# Tuning a nanobody against a sugar transport protein

The target was a sequence from the glucoside-specific EIICBA component of the phosphotransferase system (PTS) of Erysipelotrichales. The binding site spanned helices, strands and loops, mixing hydrophobic patches with charged side chains.

Target sequence: MLKNIFKMKKIFQIYSPVNGKCVDLKDVNDQMFADKIMGEGVAFKYNGNTIYSPCKGKIVAVASTKHALGIETEDGIEILVHVGLETAEFNGNGFELLVNQNDKVTIGQPLLKIDRDFFETHHTDLITPVVVTSKGLNIEFTNKEEVTIKDVVMMINR

Starting nanobody: QVQLVETGGGLVQPGGSLRLSCTASGFTFSDAFFYWVRQAPGKGLEWLSGISDESGRTSYARSVKGRFTISRDNAKNTLYLQMNSLQPDDTAVYFCVKSRYGVPGFPGREYWGQGTQVTVSS

In silico complex, binder last:
């Protein structure tokens, strides 16, 4: 087993969690996301009712109000998926969690179902940021505005 | 055991300044995200500002942007909130909070200080 300083760098691929539009994080109407306090990322506008896993990994954090999930890859990169803005205030109403803390997940696996009619009735913005909360990473972002759950949206290397 | 202790509150005249400190122990300070919140008499909690781990990214609520500055000194395990141009409606108990992601909503991952009173009055 030989380590070499010029061995190939590993690139991690983060997929779209929805079929929809990929938008710049700065355009999210929430200062915590727009100012990138939790990290770099992208956000998604969509009409579907299911959030899919953007990566292979383990569920390491589940919000008590079901609106957000933290996923850690095998290489220790942590991804936060945050569904909608101010959606914690509904105490989990409108969300059906399909995974639990410590579950292993694969790319494109359903994580969460949304009762879109519930949130539209309450005038809730369902824009969904996906942020890389790990530091010290180089991230390339997709140029695609329209994406499916089969599209890579971020490419990450150390 | 995680501990957060706020100091630096007090009485100040309108237009004045205060610097709040939050001294932390029981965890690796440089790895942690923090935010400040306040609670005015008879009101709910209002998030004011957050700061990331050692990368130092910050964010501010519109109500305090330009007047308040969050910062950290990782060598002293201390979080700061510099508050300038204080007005009577800034009167509240101010809390520092250690969080996992810099956002509320993960109750097993948040630790709160005891709070420090700030009173702005003539």
């Amino acid at each position: 087993m030989l380590k070499n300083i010029f061995k190939m760098k590993k690139i991690f691929q983060i997929y779209s969690p929805v079929n929809g539009k990929c938008v710049d994080l700065k355009d999210v109407n929430d200062q915590m996301f727009a100012d990138k306090i939790m990290g770099e990322g992208v956000a998604f506008k969509y009409n579907g009712n299911t959030i899919y896993s953007p990566c292979k990994g383990k569920i390491v954090a589940v919000a008590s109000t079901k609106h957000a999930l933290g996923i850690e890859t095998e290489d220790g990169i942590e991804i936060l998926v945050h569904v909608g803005l101010e959606t914690a205030e509904f105490n989990g109403n409108g969300f059906e969690l399909l995974v639990n803390q410590n579950d292993k997940v694969t790319i494109g696996q359903p994580l969460l179902k949304i009762d879109r009619d519930f949130f539209e009735t309450h005038h809730t913005d369902l824009i969904t940021p996906v942020v890389v909360t790990s530091k010290g990473l180089n991230i390339e972002f997709t140029n695609k505005e329209e994406v499916t759950i089969k599209d890579v949206v971020m490419m990450i290397n150390r | 055991q995680v501990q957060l202790v706020e100091t630096g509150g007090g009485l100040v005249q309108p237009g004045g300044s205060l610097r709040l400190s939050c001294t932390a122990s029981g965890f690796t300070f440089s790895d942690a995200f923090f935010y400040w919140v306040r609670q005015a008499p008879g009101k709910g909690l209002e998030w004011l500002s957050g700061i990331s781990d050692e990368s130092g990214r910050t964010s501010y609520a519109r109500s305090v942007k330009g007047r308040f500055t969050i910062s950290r000194d990782n060598a002293k395990n201390t979080l700061y909130l510099q508050m300038n141009s204080l007005q009577p409606d800034d009167t509240a108990v101010y809390f520092c909070v250690k969080s996992r992601y810099g956002v509320p909503g993960f109750p097993g991952r948040e630790y709160w200080g005891q709070g420090t009173q700030v009173t702005v009055s003539s």

All structures and binding effects here were predicted by a model, not measured in experiments. Numbering is sequential along each chain rather than by an antibody scheme.

Initially, the nanobody's CDR2 loop lay against target M32, D35, K36 and I37, while CDR3 covered target A61–S64 and L80. Each variant added mutations to the running best.

## F33→M, D53→V, R57→L, S59→G

Predicted affinity fell. Binder R57 had formed a salt bridge with target E40, and binder S59 a hydrogen bond with target D35. Leucine and glycine cannot supply those side-chain bonds, a plausible cost, though the variant could not be placed reliably.

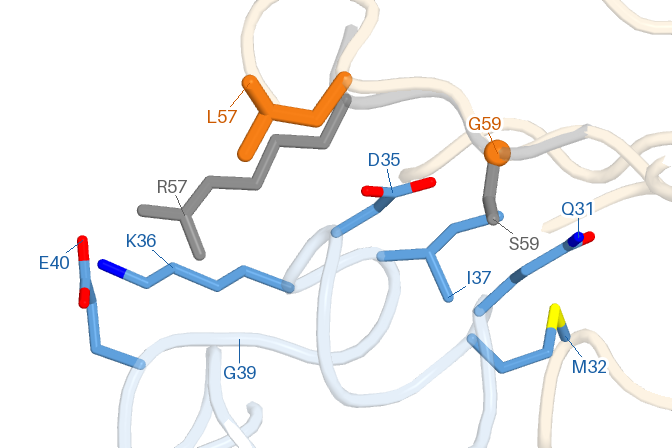
R57→L and S59→G overlaid on the earlier pose near target D35 and E40, with old side chains gray, new ones orange and target residues blue. These views use one predicted model apiece and draw its polar contacts as dashes; the text counts only contacts that most of the models share.

## G105→L, F106→I, R109→Y, E110→L

The calculation disfavored this set. Binder G105 and R109 had hydrogen-bonded to target S64 and V60 respectively, while binder F106 covered an alanine-rich patch. The new binding geometry was too uncertain to show what survived.

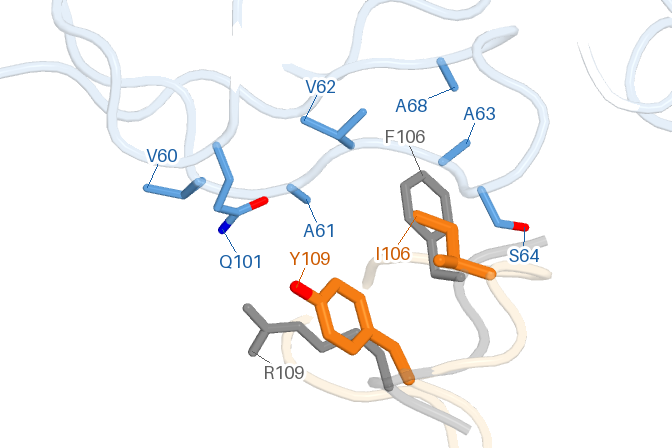
F106→I and R109→Y overlaid on the earlier pose near target V60–S64.

## E54→D, P104→K

Predicted affinity rose, making this the running best. The shorter D54 kept its salt bridge to target K135. Lysine replaced a proline with no lasting contact and, in a shifted pose, took over binder R100's bridge to target E78. Either mutation could have contributed.

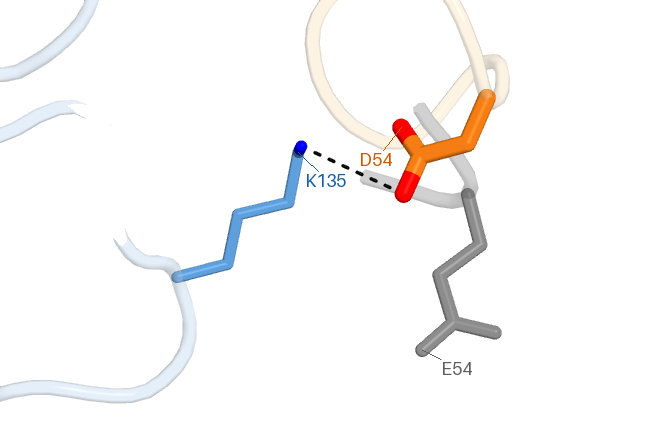
E54→D beside target K135.

## F33→V, D53→Q, V103→I, G108→E

This variant was favored by the calculation and carried forward. Glutamate added a hydrogen bond to target S64, which may have helped, and I103 brushed target E78 and T133. Valine packed less than phenylalanine had, and Q53 gave up a salt bridge to target K135, but the pose shifted to bring binder Y35 and W47 against target M32.

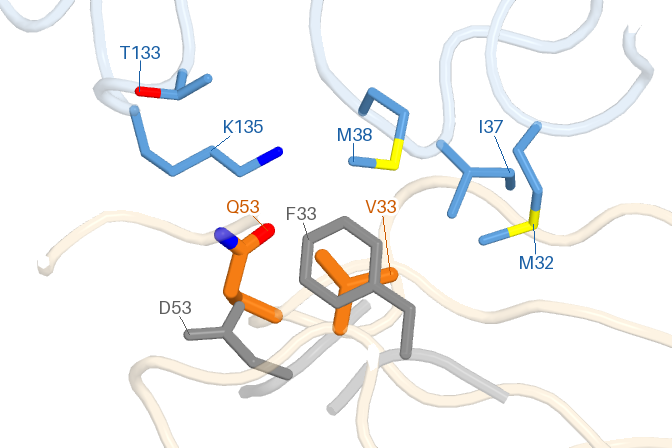
F33→V and D53→Q near target M32, I37, M38 and K135.

## I51→F, R57→W, Y101→F, G105→V

Predicted affinity fell sharply. Binder Y101 had hydrogen-bonded to target H67 and H82, and phenylalanine, lacking the hydroxyl, lost those bonds. The salt bridge to target E40 also disappeared with binder R57, so the hydroxyl's contribution was not isolated.

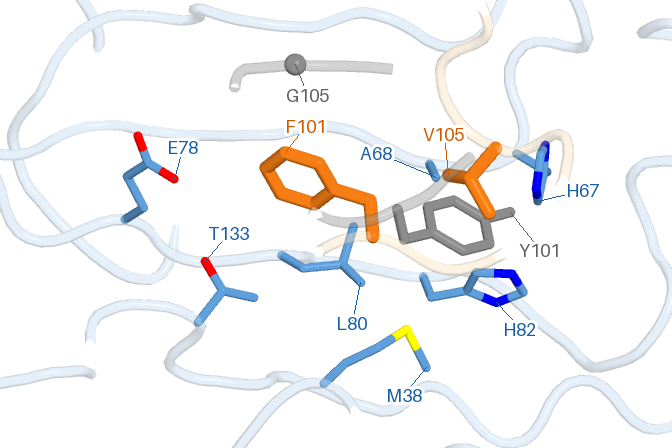
Y101→F and G105→V near target H67, L80 and H82.

## V33→F, F106→I

The pair was disfavored by the calculation. Binder F33 regained packing against target M32, I37 and M38, but I106 lost the ring's contacts with target V62, L69, G70 and L80. That hydrophobic surface probably suited a broad ring better than a branched chain.

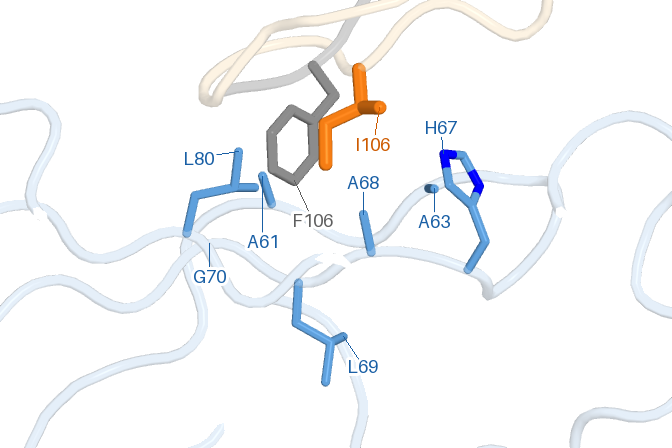
F106→I near target A61, A68 and L80.

## S52→K, D54→G

A large fall in predicted affinity followed. Lysine leaned on target I37, which serine had only grazed, and glycine lost a faint contact with target K135. These small changes did not explain the size of the fall.

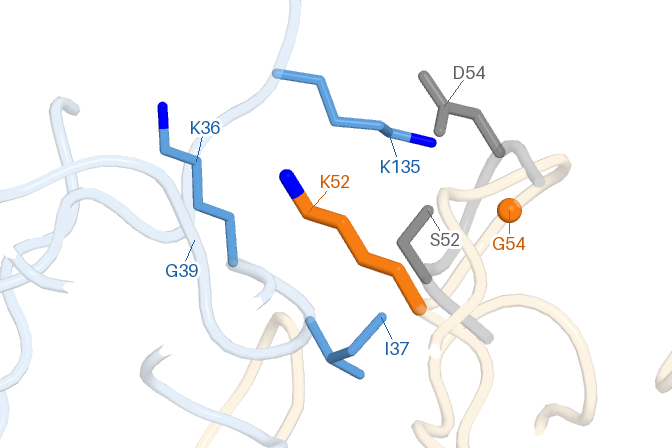
S52→K and D54→G near target I37 and K135.

## I51→P, S52→N, S59→G, Y101→V

The calculation strongly disfavored this combination. The nanobody adopted a different pose, in which V101 retained none of tyrosine's contacts and G59 lost serine's hydrogen bonds to target Q31 and D35. Proline may also have strained the binder's backbone.

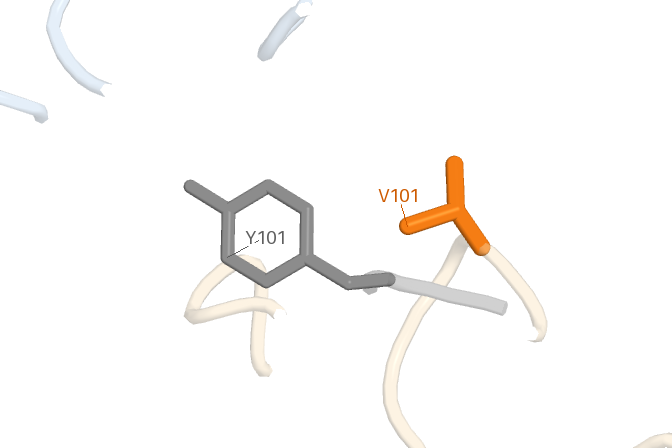
Y101→V, with the earlier binder overlaid on the new pose.

## V33→F, F106→I, E110→N

Predicted affinity fell steeply. Isoleucine again lost target G70 and L80, and the shifted pose broke hydrogen bonds from binder S59 and Y60 to target Q31. Adding E110→N to the earlier pair apparently did indirect harm, since neither residue at that position held a target contact.

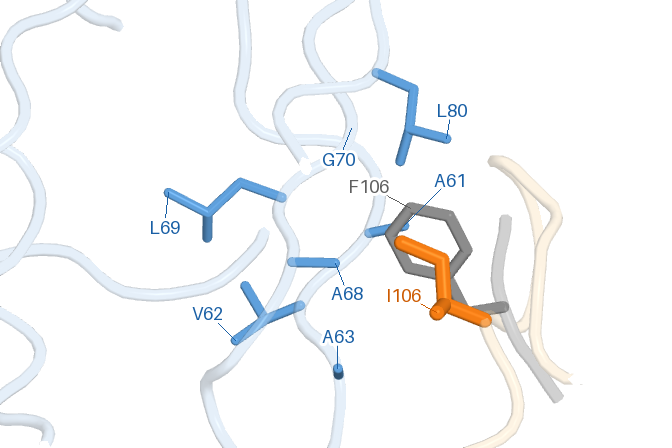
F106→I beside target A61–A63 and A68–G70.

## Y101→P, F106→V

Replacing both rings was heavily disfavored by the calculation. Proline lost tyrosine's packing and its bonds to the target histidines, while valine reached only target A61 and A63. Both were probably too small for these surfaces.

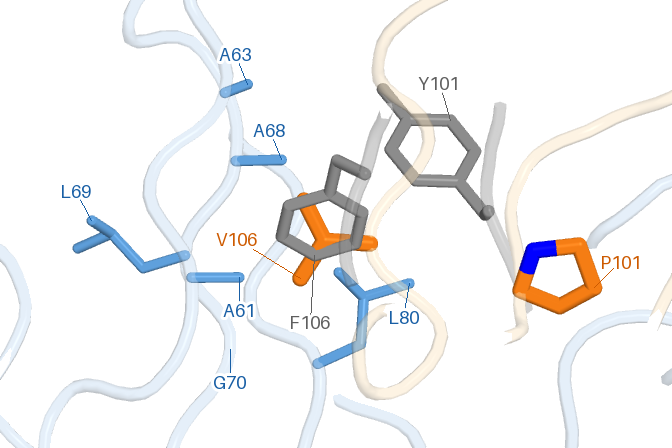
F106→V and Y101→P with target A61, A63 and L80, the earlier binder overlaid on the new pose.

## V33→F, G50→L, Q53→E

Here predicted affinity fell markedly. Binder F33 and L50 both pressed against target M32 and I37, and binder E53 paired with target K135. However, binder Y35 and W47 lost target M32, suggesting that the added bulk displaced existing packing.

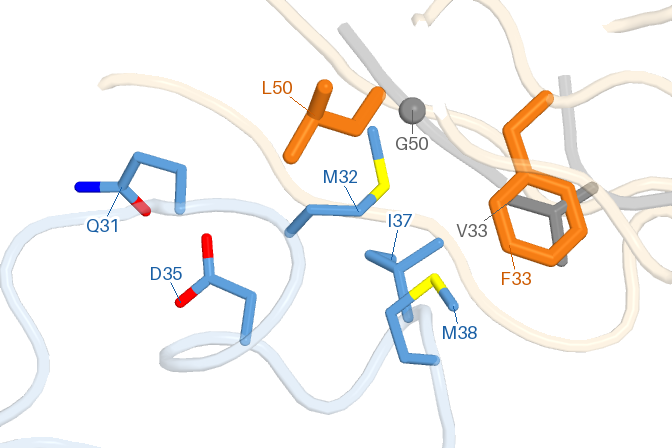
V33→F and G50→L near target Q31, M32 and I37.

## S52→W, S59→R, Y101→T, E108→S

This variant was strongly disfavored by the calculation. Binder S59, Y101 and E108 had each hydrogen-bonded to a different part of the site. Replacing them together may have loosened the whole interface, but no dependable pose emerged.

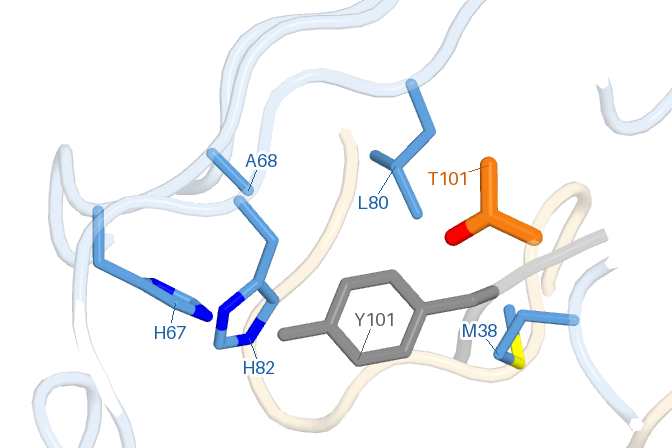
Y101→T near target M38, H67 and H82.

## F34→P, Y35→W, S59→N, Y101→E

The fall in predicted affinity was large. Binder N59 still hydrogen-bonded to target Q31 and D35, but binder W35 only skimmed target M32, and glutamate kept just tyrosine's packing against target H82. A charge near hydrophobic target M38 and L80 may have been costly, as may the proline.

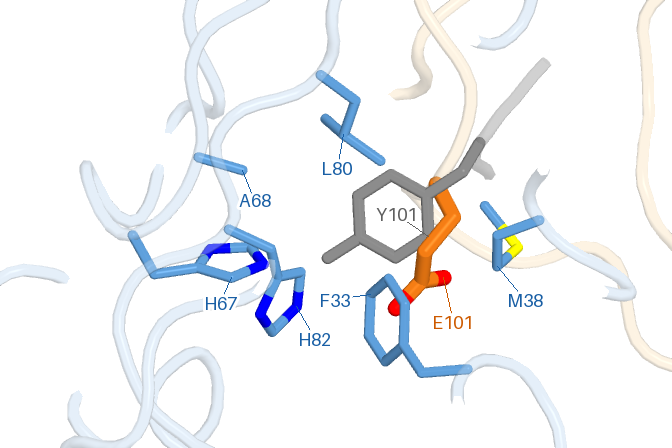
Y101→E near target M38, L80 and H82.

## V33→F, I103→V, F106→I

Predicted affinity fell far below the running best. The pose shifted, leaving I106 against only target A61, while V103 lost isoleucine's light contacts. The same pair without I103→V had done less damage, suggesting that isoleucine's extra carbon mattered at 103.

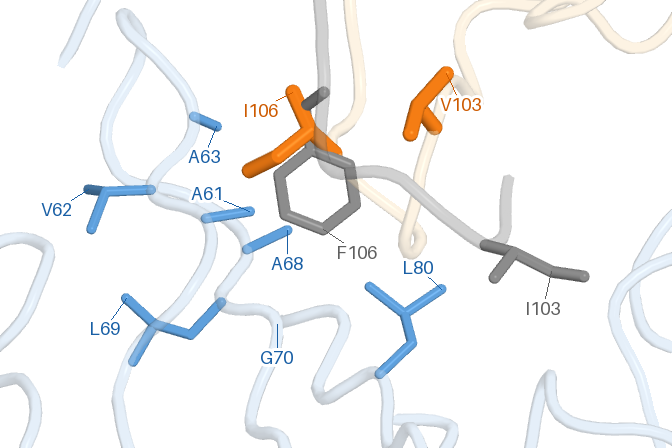
F106→I and I103→V with target A61, A68 and L80.

## V33→I, Q53→I, R57→W

The calculation favored this variant, which became the running best. Glancing contacts turned into packing, with binder I33 against target I37 and M38, and binder I53 against target K135. Tryptophan gave up arginine's salt bridge but still lay against target K36 and E40. The hydrocarbon stems of those charged residues plausibly suited nonpolar partners.

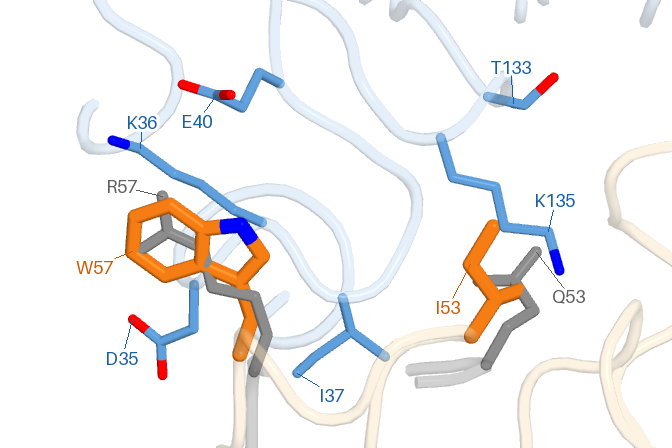
R57→W and Q53→I near target K36, E40 and K135.

## S30→D, I33→D, W57→Y, S59→H

Predicted affinity fell a long way. No reliable pose was found, but aspartate put a charge where isoleucine had met hydrophobic target I37 and M38. Histidine may also have disrupted serine's bonds to target Q31 and D35.

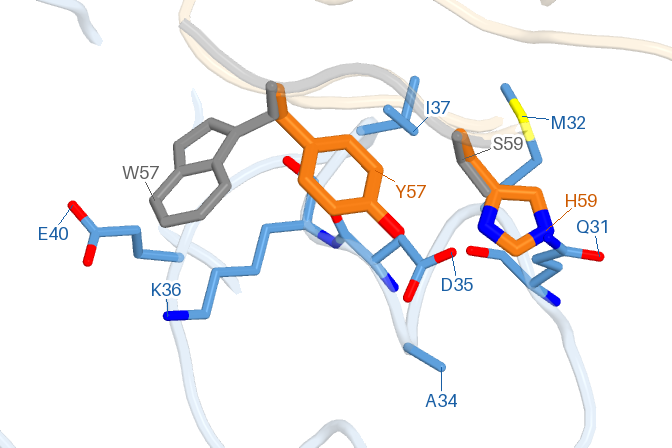
W57→Y and S59→H overlaid on the earlier pose near target Q31, D35 and K36.

## D31→Q, G50→W, R100→Y

These mutations were sharply disfavored by the calculation. The original residues had made little or no contact, and the new pose was uncertain. Tryptophan may not have fitted where binder G50 sat close to target M32 and I37.

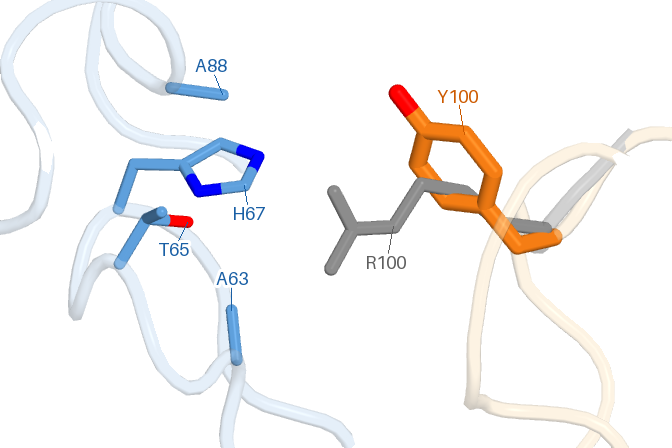
R100→Y overlaid on the earlier pose near target T65, H67 and A88.

## The final design and what the target wanted

The overall best was the V33→I, Q53→I, R57→W variant. Relative to the start, it carried F33→I, D53→I, E54→D, R57→W, V103→I, P104→K and G108→E. Its predicted affinity was far higher, and its interface was modelled with moderate confidence.

Final sequence: QVQLVETGGGLVQPGGSLRLSCTASGFTFSDAIFYWVRQAPGKGLEWLSGISIDSGWTSYARSVKGRFTISRDNAKNTLYLQMNSLQPDDTAVYFCVKSRYGIKGFPEREYWGQGTQVTVSS

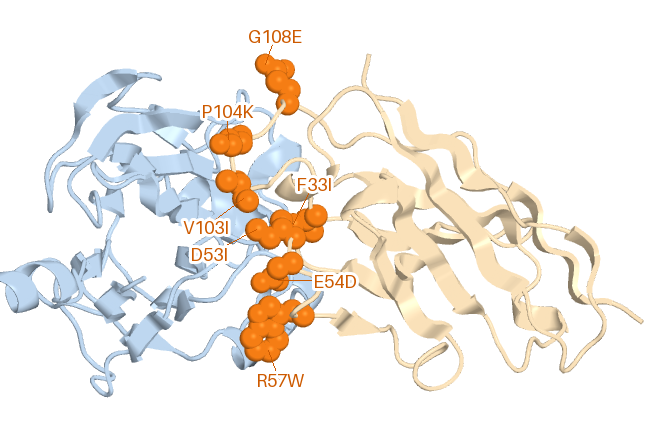
The final complex, with the target pale blue, the binder pale orange and side chains changed from the start as orange spheres.

Because mutations came in groups, preferences at single positions remained inferences. The predictions favored two aromatic anchors in CDR3: Y101, packing against target M38 and L80 and hydrogen-bonding to target H67 and H82, and F106, covering target A61–A63, A68 and L69. Every variant replacing either was disfavored. Nearby, binder E108 hydrogen-bonded to target S64, binder I103 rested on target K135, and the backbone of binder K104 bonded to target E78.

Around target M32, I37 and M38, the predictions favored a branched aliphatic residue at binder position 33, aromatic Y35 and W47, and small residues at 50 and 52. They also favored a small polar side chain at binder 59 for target Q31 and D35, and nonpolar packing from binder 53 and 57 against the target's lysines. The binder changes to avoid, by these predictions, were bulk at 50 or 52, charge at 33 or 101, and loss of either CDR3 anchor.